User: What surface does this antibody Fv cover on its target, the tetracenomycin polyketide synthase acyl carrier protein from Streptomyces?

Target: MPQIGLPRLVEIIRECAGDPDERDLDGDILDVTYQDLGYDSIALLEISAKLEQDLGVSIPGEELKTPRHTLHLVNTETAGEVA

Starting design: VH: EVQLVQSGAEVKKPGSSVKVSCKASGGSISNSTISWVRQAPGQGLEWMGAIVPINGNTNYAQKFQGRVTITADESTSTAYMELSSLRSEDTAVYYCARDPYYGFSLDYWGQGTLVTVSS VL: NFMLTQPHSVSESPGKTVTISCTRSSGSGRLLYVQWYQQRPGSAPTTVIYENGKRFSGVPDRFSGSIDSSSNSASLTISGLKTEDEADYYCQSEDSISSAVVFGGGTKLTVL

Computed backbone of the complex, before any changes:
């Protein structure tokens, strides 16, 4: 699975959970929690499902903290296929 | 502070292959991505590909797909880039660079390795 | 694949301020997560700005970076310009479709 960066992660978030009303995903968001970005637990479940669908990475929604943390998990994970 | 030290300059004939090494000292390549970037004389920077050493995953630029192989040896903190079927336009300085945060953000660069391809 | 467009060259006098632009080609995704690298003649690149506007260790605070989502561009600003700032400068981001690193074409800064 190829490594991804913040632009790809933002596209995934927008596709499944949309933009927050009062926050700019184009800003300095790497260390902002998803809660502070304005995403609730339902949005996090949707983001988790989209990450698995698009990238094959299984990250429970409750383990999503910040975009930087998500990128680390995605990029160091062995995809859910047999090695 | 991490230092990336690359192997020495090489002169190659067209059709051959070159393998450049990049050894990290003062730190490890674990928990980072290692990218390879080249620069032809008088030209800009061109990304070739990258490896995530902890899981062996690679990304290659489309231009080099099929000709470039990037590998890593965590035990020696060394990454390698091999470019095959060399042509004169592959004459360039080849750099390795480290991304410690998995976000395509390079922090430390190697000194560069000149590869000259001439008949 | 997208392109990052930089001016080929810029020049300015010592003590003044220069801004180098970096624009992502129109009609595609947004420019995010921009880095800037400095390359002096005969040397390897070094990192100046990462994550849009954070200065790398040892970089003077007269170097700053910003991103403007409305124009899909980034800027490197160097104030109090010194002759040692004369170098090539490259912006860099990621192509989200191919997961590839994209460099701008580079800008030669001349300090006159």
């Amino acid at each position: 699975m190829p490594q991804i960066g913040l632009p790809r992660l933002v596209e995934i978030i927008r596709e499944c959970a949309g933009d927050p009303d009062e926050r700019d995903l184009d800003g300095d968001i790497l260390d902002v929690t998803y809660q502070d970005l304005g995403y609730d637990s339902i949005a996090l479940l949707e983001i988790s499902a989209k990450l698995e669908q698009d990238l094959g990475v299984s990250i429970p929604g409750e383990e999503l903290k910040t975009p930087r943390h998500t990128l680390h998990l995605v990029n160091t994970e062995t995809a859910g296929e047999v090695a | 502070e991490v230092q990336l030290v690359q192997s020495g300059a090489e002169v190659k004939k067209p059709g051959s292959s070159v393998k450049v090494s990049c050894k990290a000292s003062g730190g490890s390549i674990s928990n980072s991505t290692i990218s390879w970037v080249r620069q032809a004389p008088g030209q800009g920077l061109e990304w070739m590909g990258a490896i995530v050493p902890i899981n062996g995953n690679t990304n290659y630029a489309q231009k080099f797909q099929g000709r470039v192989t990037i590998t890593a040896d965590e035990s020696t903190s060394t990454a390698y880039m091999e470019l095959s079927s060399l042509r004169s336009e592959d004459t360039a300085v080849y750099y390795c660079a480290r991304d410690p945060y998995y976000g395509f953000s390079l922090d430390y660069w190697g000194q560069g390795t000149l590869v000259t391809v001439s008949s | 694949n997208f392109m990052l467009t930089q001016p080929h060259s810029v020049s300015e006098s010592p003590g003044k301020t220069v801004t180098i632009s970096c624009t992502r080609s129109s009609g595609s995704g947004r420019l995010l997560y921009v880095q800037w690298y400095q390359q002096r003649p005969g040397s390897a690149p070094t990192t100046v700005i990462y994550e849009n506007g954070k200065r790398f260790s040892g970089v003077p605070d007269r170097f700053s970076g910003s991103i403007d989502s409305s124009s899909n561009s980034a800027s490197l600003t160097i104030s109090g310009l010194k002759t040692e700032d004369e170098a090539d400068y490259y912006c860099q981001s990621e192509d989200s479709i191919s997961s590839a690193v994209v460099f701008g074409g580079g800008t030669k800064l001349t300090v006159l």

Advisor: It covers the target's N-terminal segment and the adjoining helix, an acidic loop from Asp26 to Asp31, and a later helix from Arg68 to Thr76. Binder residues are marked VH or VL, and numbering runs sequentially along each chain. All structures and outcomes here are predictions, with no measurements behind them.

User: What happens with VL Ser96 to Tyr, in CDR-L3?

Advisor: Predicted binding is greatly reduced. The serine rests against target Pro7 and Arg8 and hydrogen-bonds to Glu11. The tyrosine variant has no reliable pose, perhaps because a bulky ring cannot fit so close to the helix. The starting design remains the current lead.

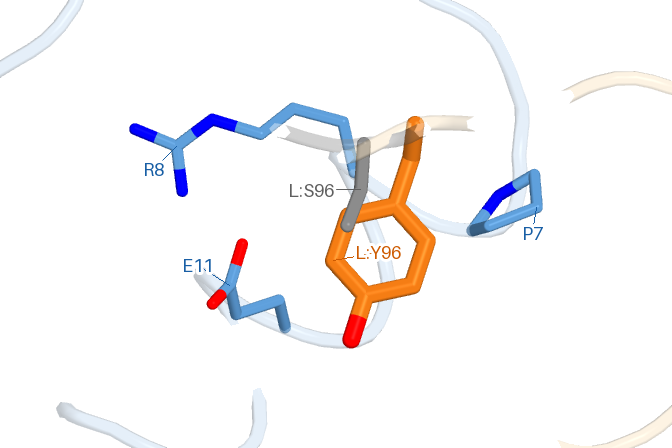
VL Ser96 to Tyr beside target Pro7, Arg8 and Glu11, with the old side chain gray, the new one orange and target residues blue. Only one of the repeated predictions is pictured each time, with dashes for its possible hydrogen bonds; the text follows the consensus of the predictions, so the two can differ.

User: And VH Asn59 to Pro, in CDR-H2?

Advisor: The modelled interaction gets much weaker. The asparagine lies against target Pro2 and Gln3 and hydrogen-bonds to the Gln3 backbone. The variant cannot be placed with confidence. Proline lacks the side-chain amide for that bond and may also distort the binder's backbone.

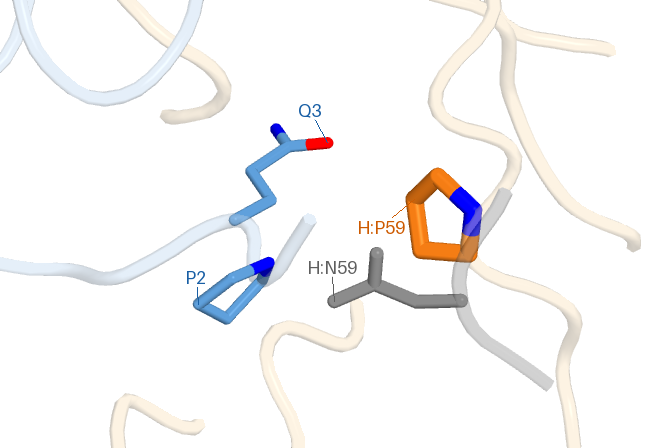
VH Asn59 to Pro, with target Pro2 and Gln3.

User: How does VL Lys54 to Ile, in CDR-L2, fare?

Advisor: Predicted binding is reduced. The lysine forms a salt bridge with target Asp31, though it also sits near the positive Arg68. Isoleucine removes the charge and leaves the pose uncertain, which suggests that the attraction outweighs the repulsion.

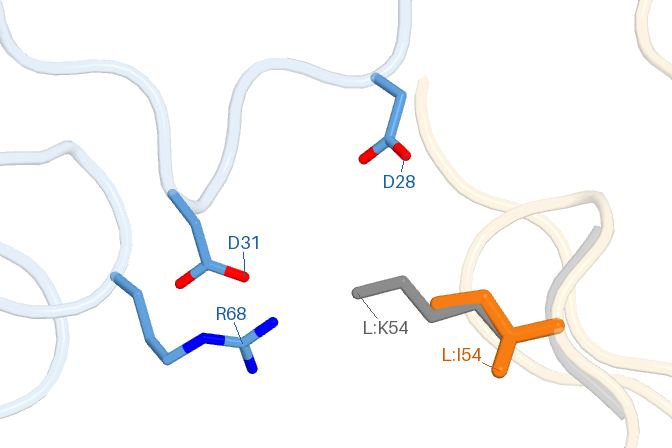
VL Lys54 to Ile, overlaid on the earlier design's pose, with target Asp28, Asp31 and Arg68.

User: What about VH Tyr101 to Arg, in CDR-H3?

Advisor: This edit weakens the modelled interaction. The tyrosine only grazes target Arg68, and no dependable pose emerges for its replacement. Bringing another positive charge near Arg68 is a plausible cost.

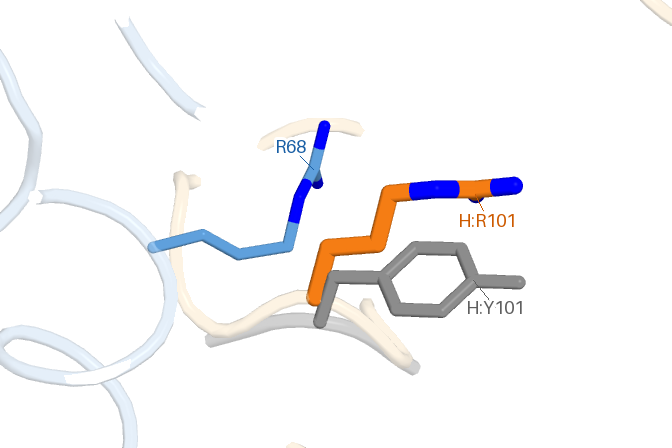
VH Tyr101 to Arg, with target Arg68.

User: In the same loop, what does VH Phe104 to Tyr do?

Advisor: It reduces predicted binding. The phenylalanine ring lies along target Gln3, Ile4 and Gly5. Tyrosine adds only a hydroxyl, which may lack room or a polar partner, but the variant's placement is too uncertain to tell.

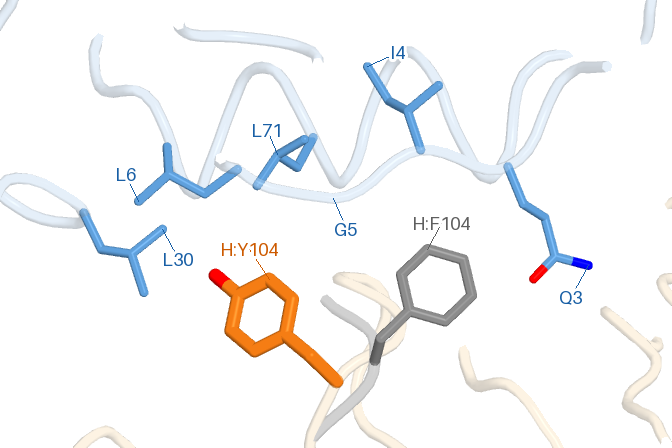
VH Phe104 to Tyr, with target Gln3 through Leu6, Leu30 and Leu71.

User: What follows from VL Glu51 to Asp, in CDR-L2?

Advisor: The modelled interaction gets weaker. The glutamate touches target Leu30 and forms a salt bridge with Arg68, despite the negative Asp31 nearby. Aspartate keeps the charge but yields no trustworthy pose, so the longer reach of glutamate probably matters.

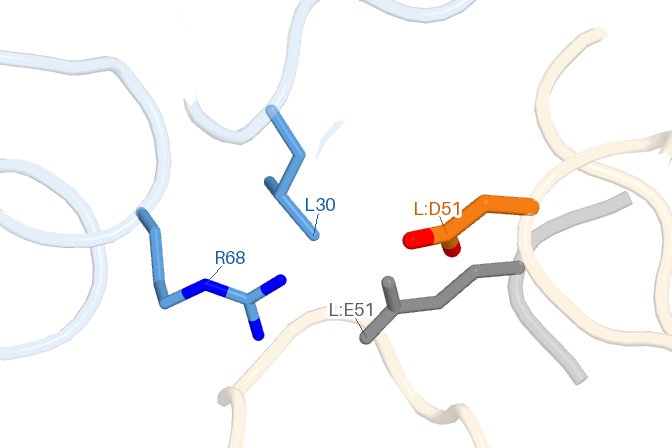
VL Glu51 to Asp, with target Leu30 and Arg68.

User: And VH Asn55 to Arg, in CDR-H2?

Advisor: Predicted binding is sharply reduced. The asparagine hydrogen-bonds to the backbone of target Asn75. With arginine the complex is poorly defined, possibly because a long, charged side chain cannot reproduce that close contact.

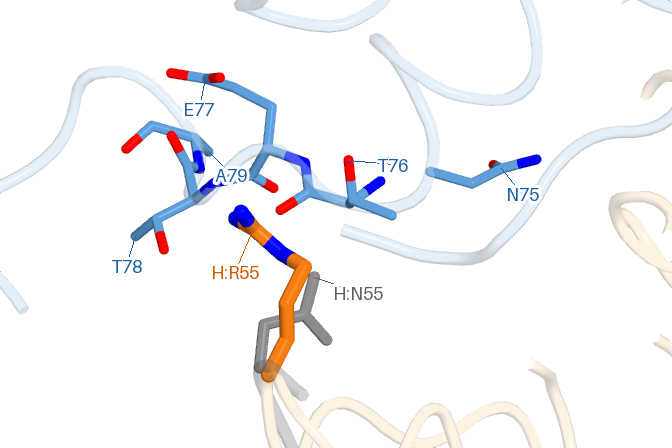
VH Asn55 to Arg, overlaid on the earlier design's pose, with target Asn75 through Ala79.

User: What is the effect of VH Val52 to Asn, also in CDR-H2?

Advisor: The modelled interaction weakens. Valine gives target Gln3 a compact, nonpolar surface to rest on. Asparagine gives no reliable pose, and its amide may be costly to bury here.

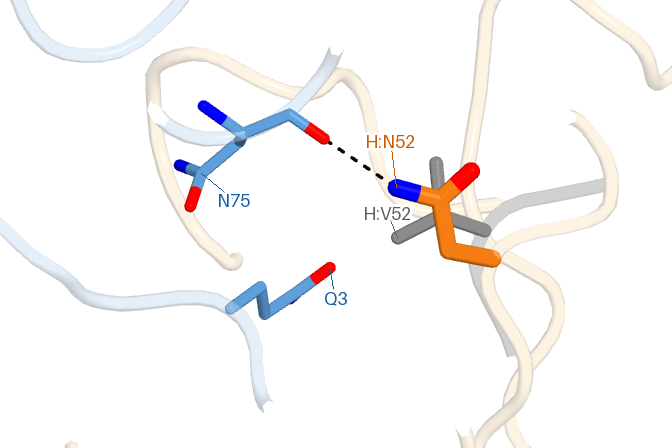
VH Val52 to Asn, with target Gln3 and Asn75.

User: How about VH Asp99 to Leu, in CDR-H3?

Advisor: Predicted binding is greatly reduced. The aspartate only brushes target Gln3, and the leucine variant cannot be confidently positioned. So slight a contact does not explain the loss, though the aspartate may help shape its loop.

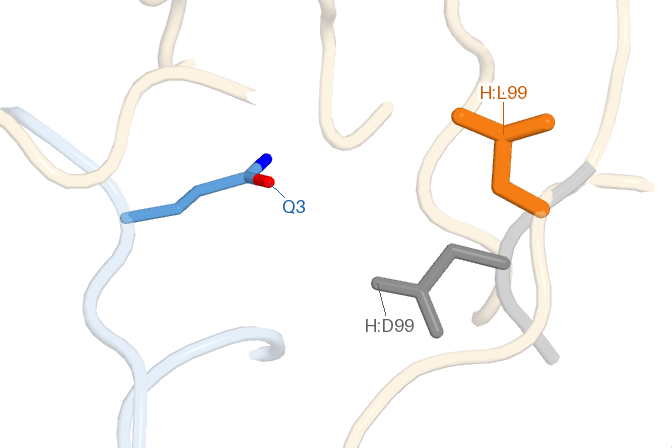
VH Asp99 to Leu, with target Gln3.

User: What does VL Tyr33 to Trp do in CDR-L1?

Advisor: Predicted binding is essentially unchanged. Both rings contact target Leu6 and Leu30, and tryptophan also reaches Pro7. However, VH Asn59 loses its packing and backbone hydrogen bond with target Gln3, and VL Ser96 loses contact with target Arg8. The gain and losses may cancel, and the edit is not kept.

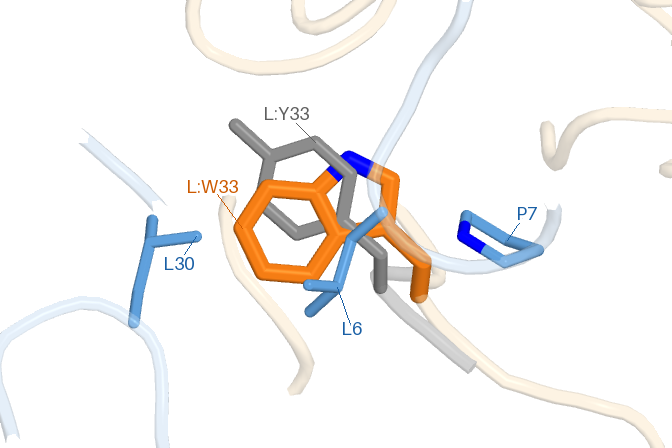
VL Tyr33 to Trp, with target Leu6, Pro7 and Leu30.

User: And VH Thr33 to Glu, in CDR-H1?

Advisor: The modelled interaction becomes far weaker. The threonine touches target Gln3 and hydrogen-bonds to it. Glutamate leaves the pose unresolved, and its length and charge may be hard to accommodate beside that glutamine.

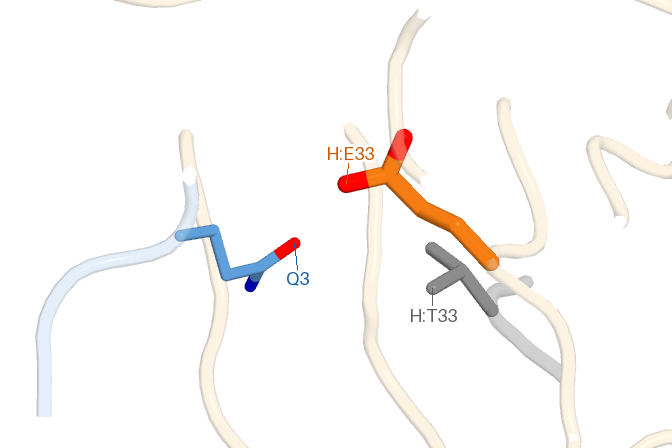
VH Thr33 to Glu, with target Gln3.

User: What happens with VL Tyr33 to Leu?

Advisor: Predicted binding is improved. Leucine keeps the contacts with target Leu6 and Leu30, while VL Asn52 gains a hydrogen bond to target Asp28. A nonpolar side chain smaller than tyrosine or tryptophan may cover this patch while letting the neighboring loop approach. This variant becomes the current lead.

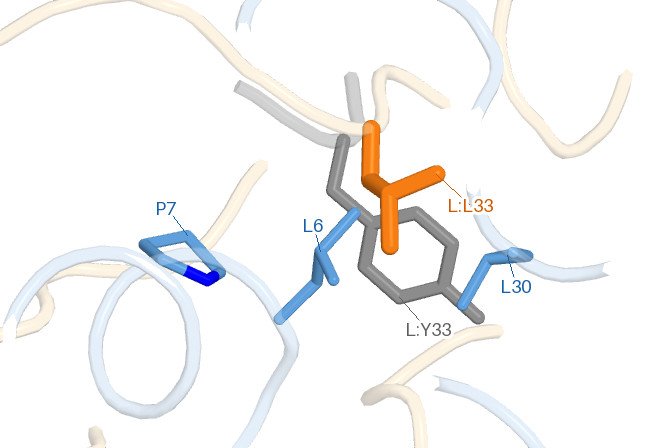
VL Tyr33 to Leu, with target Leu6, Pro7 and Leu30.

User: On that background, what about VH Tyr102 to Phe, in CDR-H3?

Advisor: This step leaves predicted binding about the same. Either ring sits against target His72, Asn75 and Thr76, so the hydroxyl seems dispensable. The residue's backbone hydrogen bond to Asn75 disappears, and VH Asn59 loses its contact with target Pro2 and its bond to the Gln3 backbone. A new contact between VH Asn31 and target His72 may compensate. The current lead keeps tyrosine.

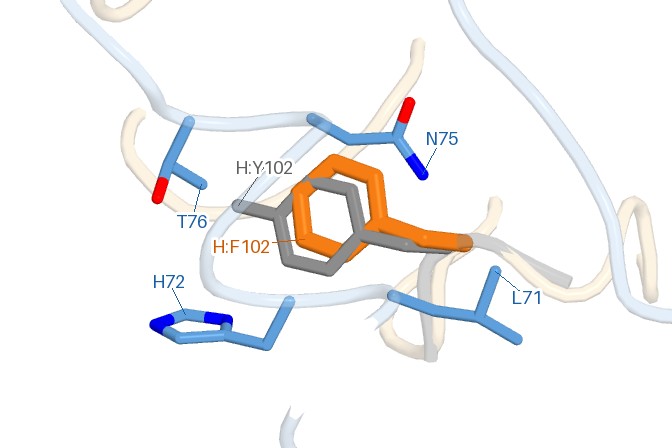
VH Tyr102 to Phe, with target Leu71, His72, Asn75 and Thr76.

User: And its neighbor, VH Gly103 to Val?

Advisor: The modelled interaction gets much stronger. Glycine has no consistent contact, whereas valine meets target Leu30. Hydrogen bonds also form from the VH Tyr102 backbone to target Gln3 and between VL Glu94 and the target Leu6 backbone. Meanwhile, VH Asn59 loses its bond to the target Gln3 backbone, VL Leu33 leaves target Leu6, and VL Ser96 leaves target Arg8. Filling a hydrophobic gap probably helps outweigh those losses. The edit joins VL Leu33 in the current lead.

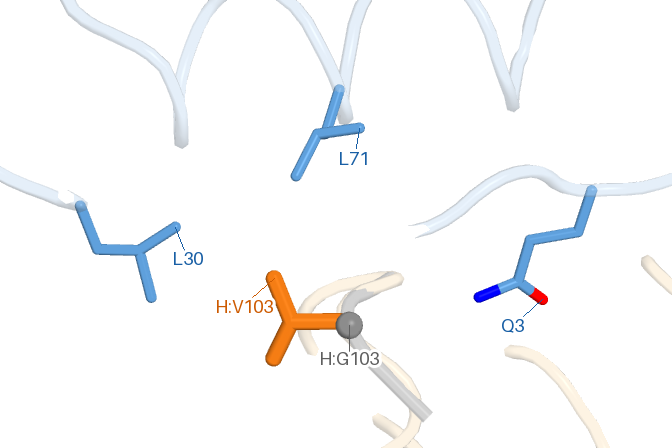
VH Gly103 to Val, with target Gln3, Leu30 and Leu71.

User: How does VH Thr33 to Ala fare?

Advisor: It improves predicted binding. Alanine gives up threonine's hydrogen bond and hardly reaches target Gln3, but VH Val52 now packs against that glutamine and VH Asn59 regains the bond to its backbone. VH Val103 shifts from target Leu30 to Leu71, and VL Glu94 loses its bond to target Leu6. Given the earlier glutamate result, a small side chain here may give Gln3 room to settle. The current lead takes this edit too.

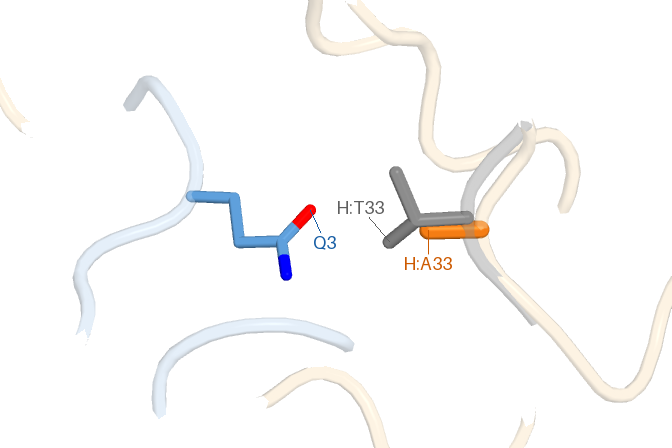
VH Thr33 to Ala, with target Gln3.

User: What about VH Phe104 to Ile?

Advisor: Predicted binding is reduced. Isoleucine still touches target Gln3 and Gly5 but misses Ile4, and VH Asn59 loses its bond to the Gln3 backbone. Elsewhere, VH Asn55 meets target Glu77, VL Ser99 meets target Ile4, and VL Glu94 bonds to the target Leu6 backbone. These gains apparently cannot replace the flat ring, so phenylalanine stays.

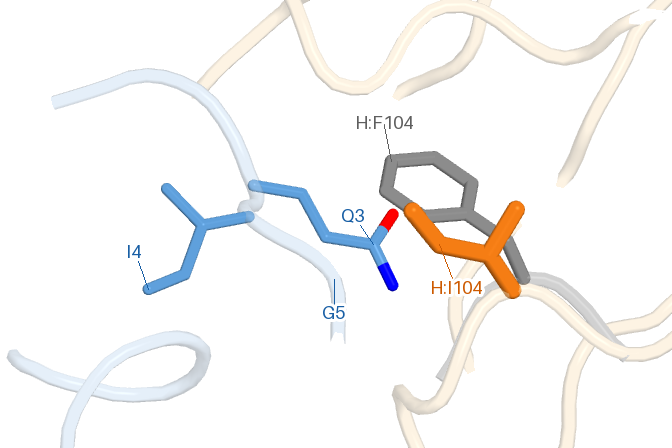
VH Phe104 to Ile, with target Gln3, Ile4 and Gly5.

User: And VH Phe104 to Trp?

Advisor: The modelled interaction is weaker than in the current lead. Tryptophan keeps the contact with target Gln3 but loses Ile4 and Gly5, although VL Glu94 now touches Gly5 and bonds to its backbone. With tyrosine and isoleucine also falling short, the site seems to prefer the size and shape of a plain phenyl ring.

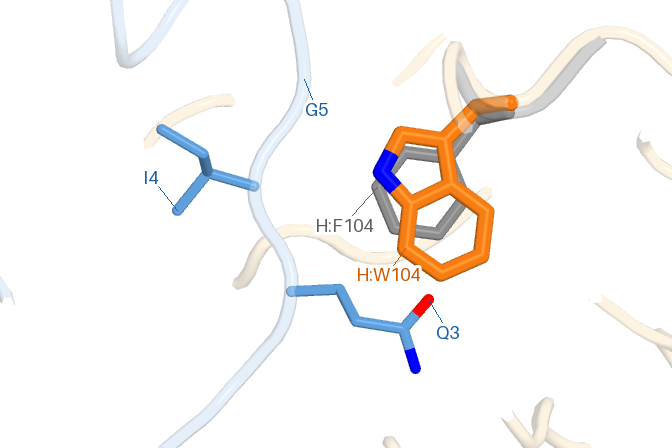
VH Phe104 to Trp, with target Gln3, Ile4 and Gly5.

User: Which design ranks highest overall?

Advisor: The one combining VL Tyr33 to Leu, VH Gly103 to Val and VH Thr33 to Ala. Its predicted binding is greatly improved over the start, and its interface is modelled with confidence.

Final design: VH: EVQLVQSGAEVKKPGSSVKVSCKASGGSISNSAISWVRQAPGQGLEWMGAIVPINGNTNYAQKFQGRVTITADESTSTAYMELSSLRSEDTAVYYCARDPYYVFSLDYWGQGTLVTVSS VL: NFMLTQPHSVSESPGKTVTISCTRSSGSGRLLLVQWYQQRPGSAPTTVIYENGKRFSGVPDRFSGSIDSSSNSASLTISGLKTEDEADYYCQSEDSISSAVVFGGGTKLTVL

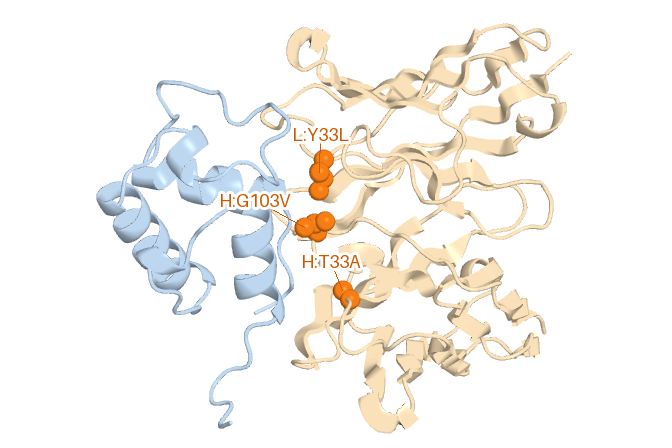
The whole final complex, with the target pale blue, the binder pale orange and side chains that differ from the start as orange spheres.

User: What does this target want from a binder?

Advisor: The predictions favor modest aliphatic side chains facing target Leu30 and Leu71, namely VL Leu33 and VH Val103. Around target Gln3, they favor a small VH Ala33, a nonpolar VH Val52 and hydrogen bonds from VH Asn59 and VH Asp99, with VH Phe104 lying along target Gln3 to Gly5. Near target Asn75, they favor VH Asn55 and accept either tyrosine or phenylalanine at VH position 102. The target's charged residues pair with polar partners: Glu11 with VL Ser96, Arg68 with VL Glu51, and Asp31 with VL Lys54.

They disfavor shortening VL Glu51, making VL Lys54 or VH Asp99 hydrophobic, and putting a bulky ring at VL position 96. In VH, they also count against glutamate at 33, asparagine at 52, proline at 59, arginine at 55 or 101, and tyrosine, isoleucine or tryptophan at 104.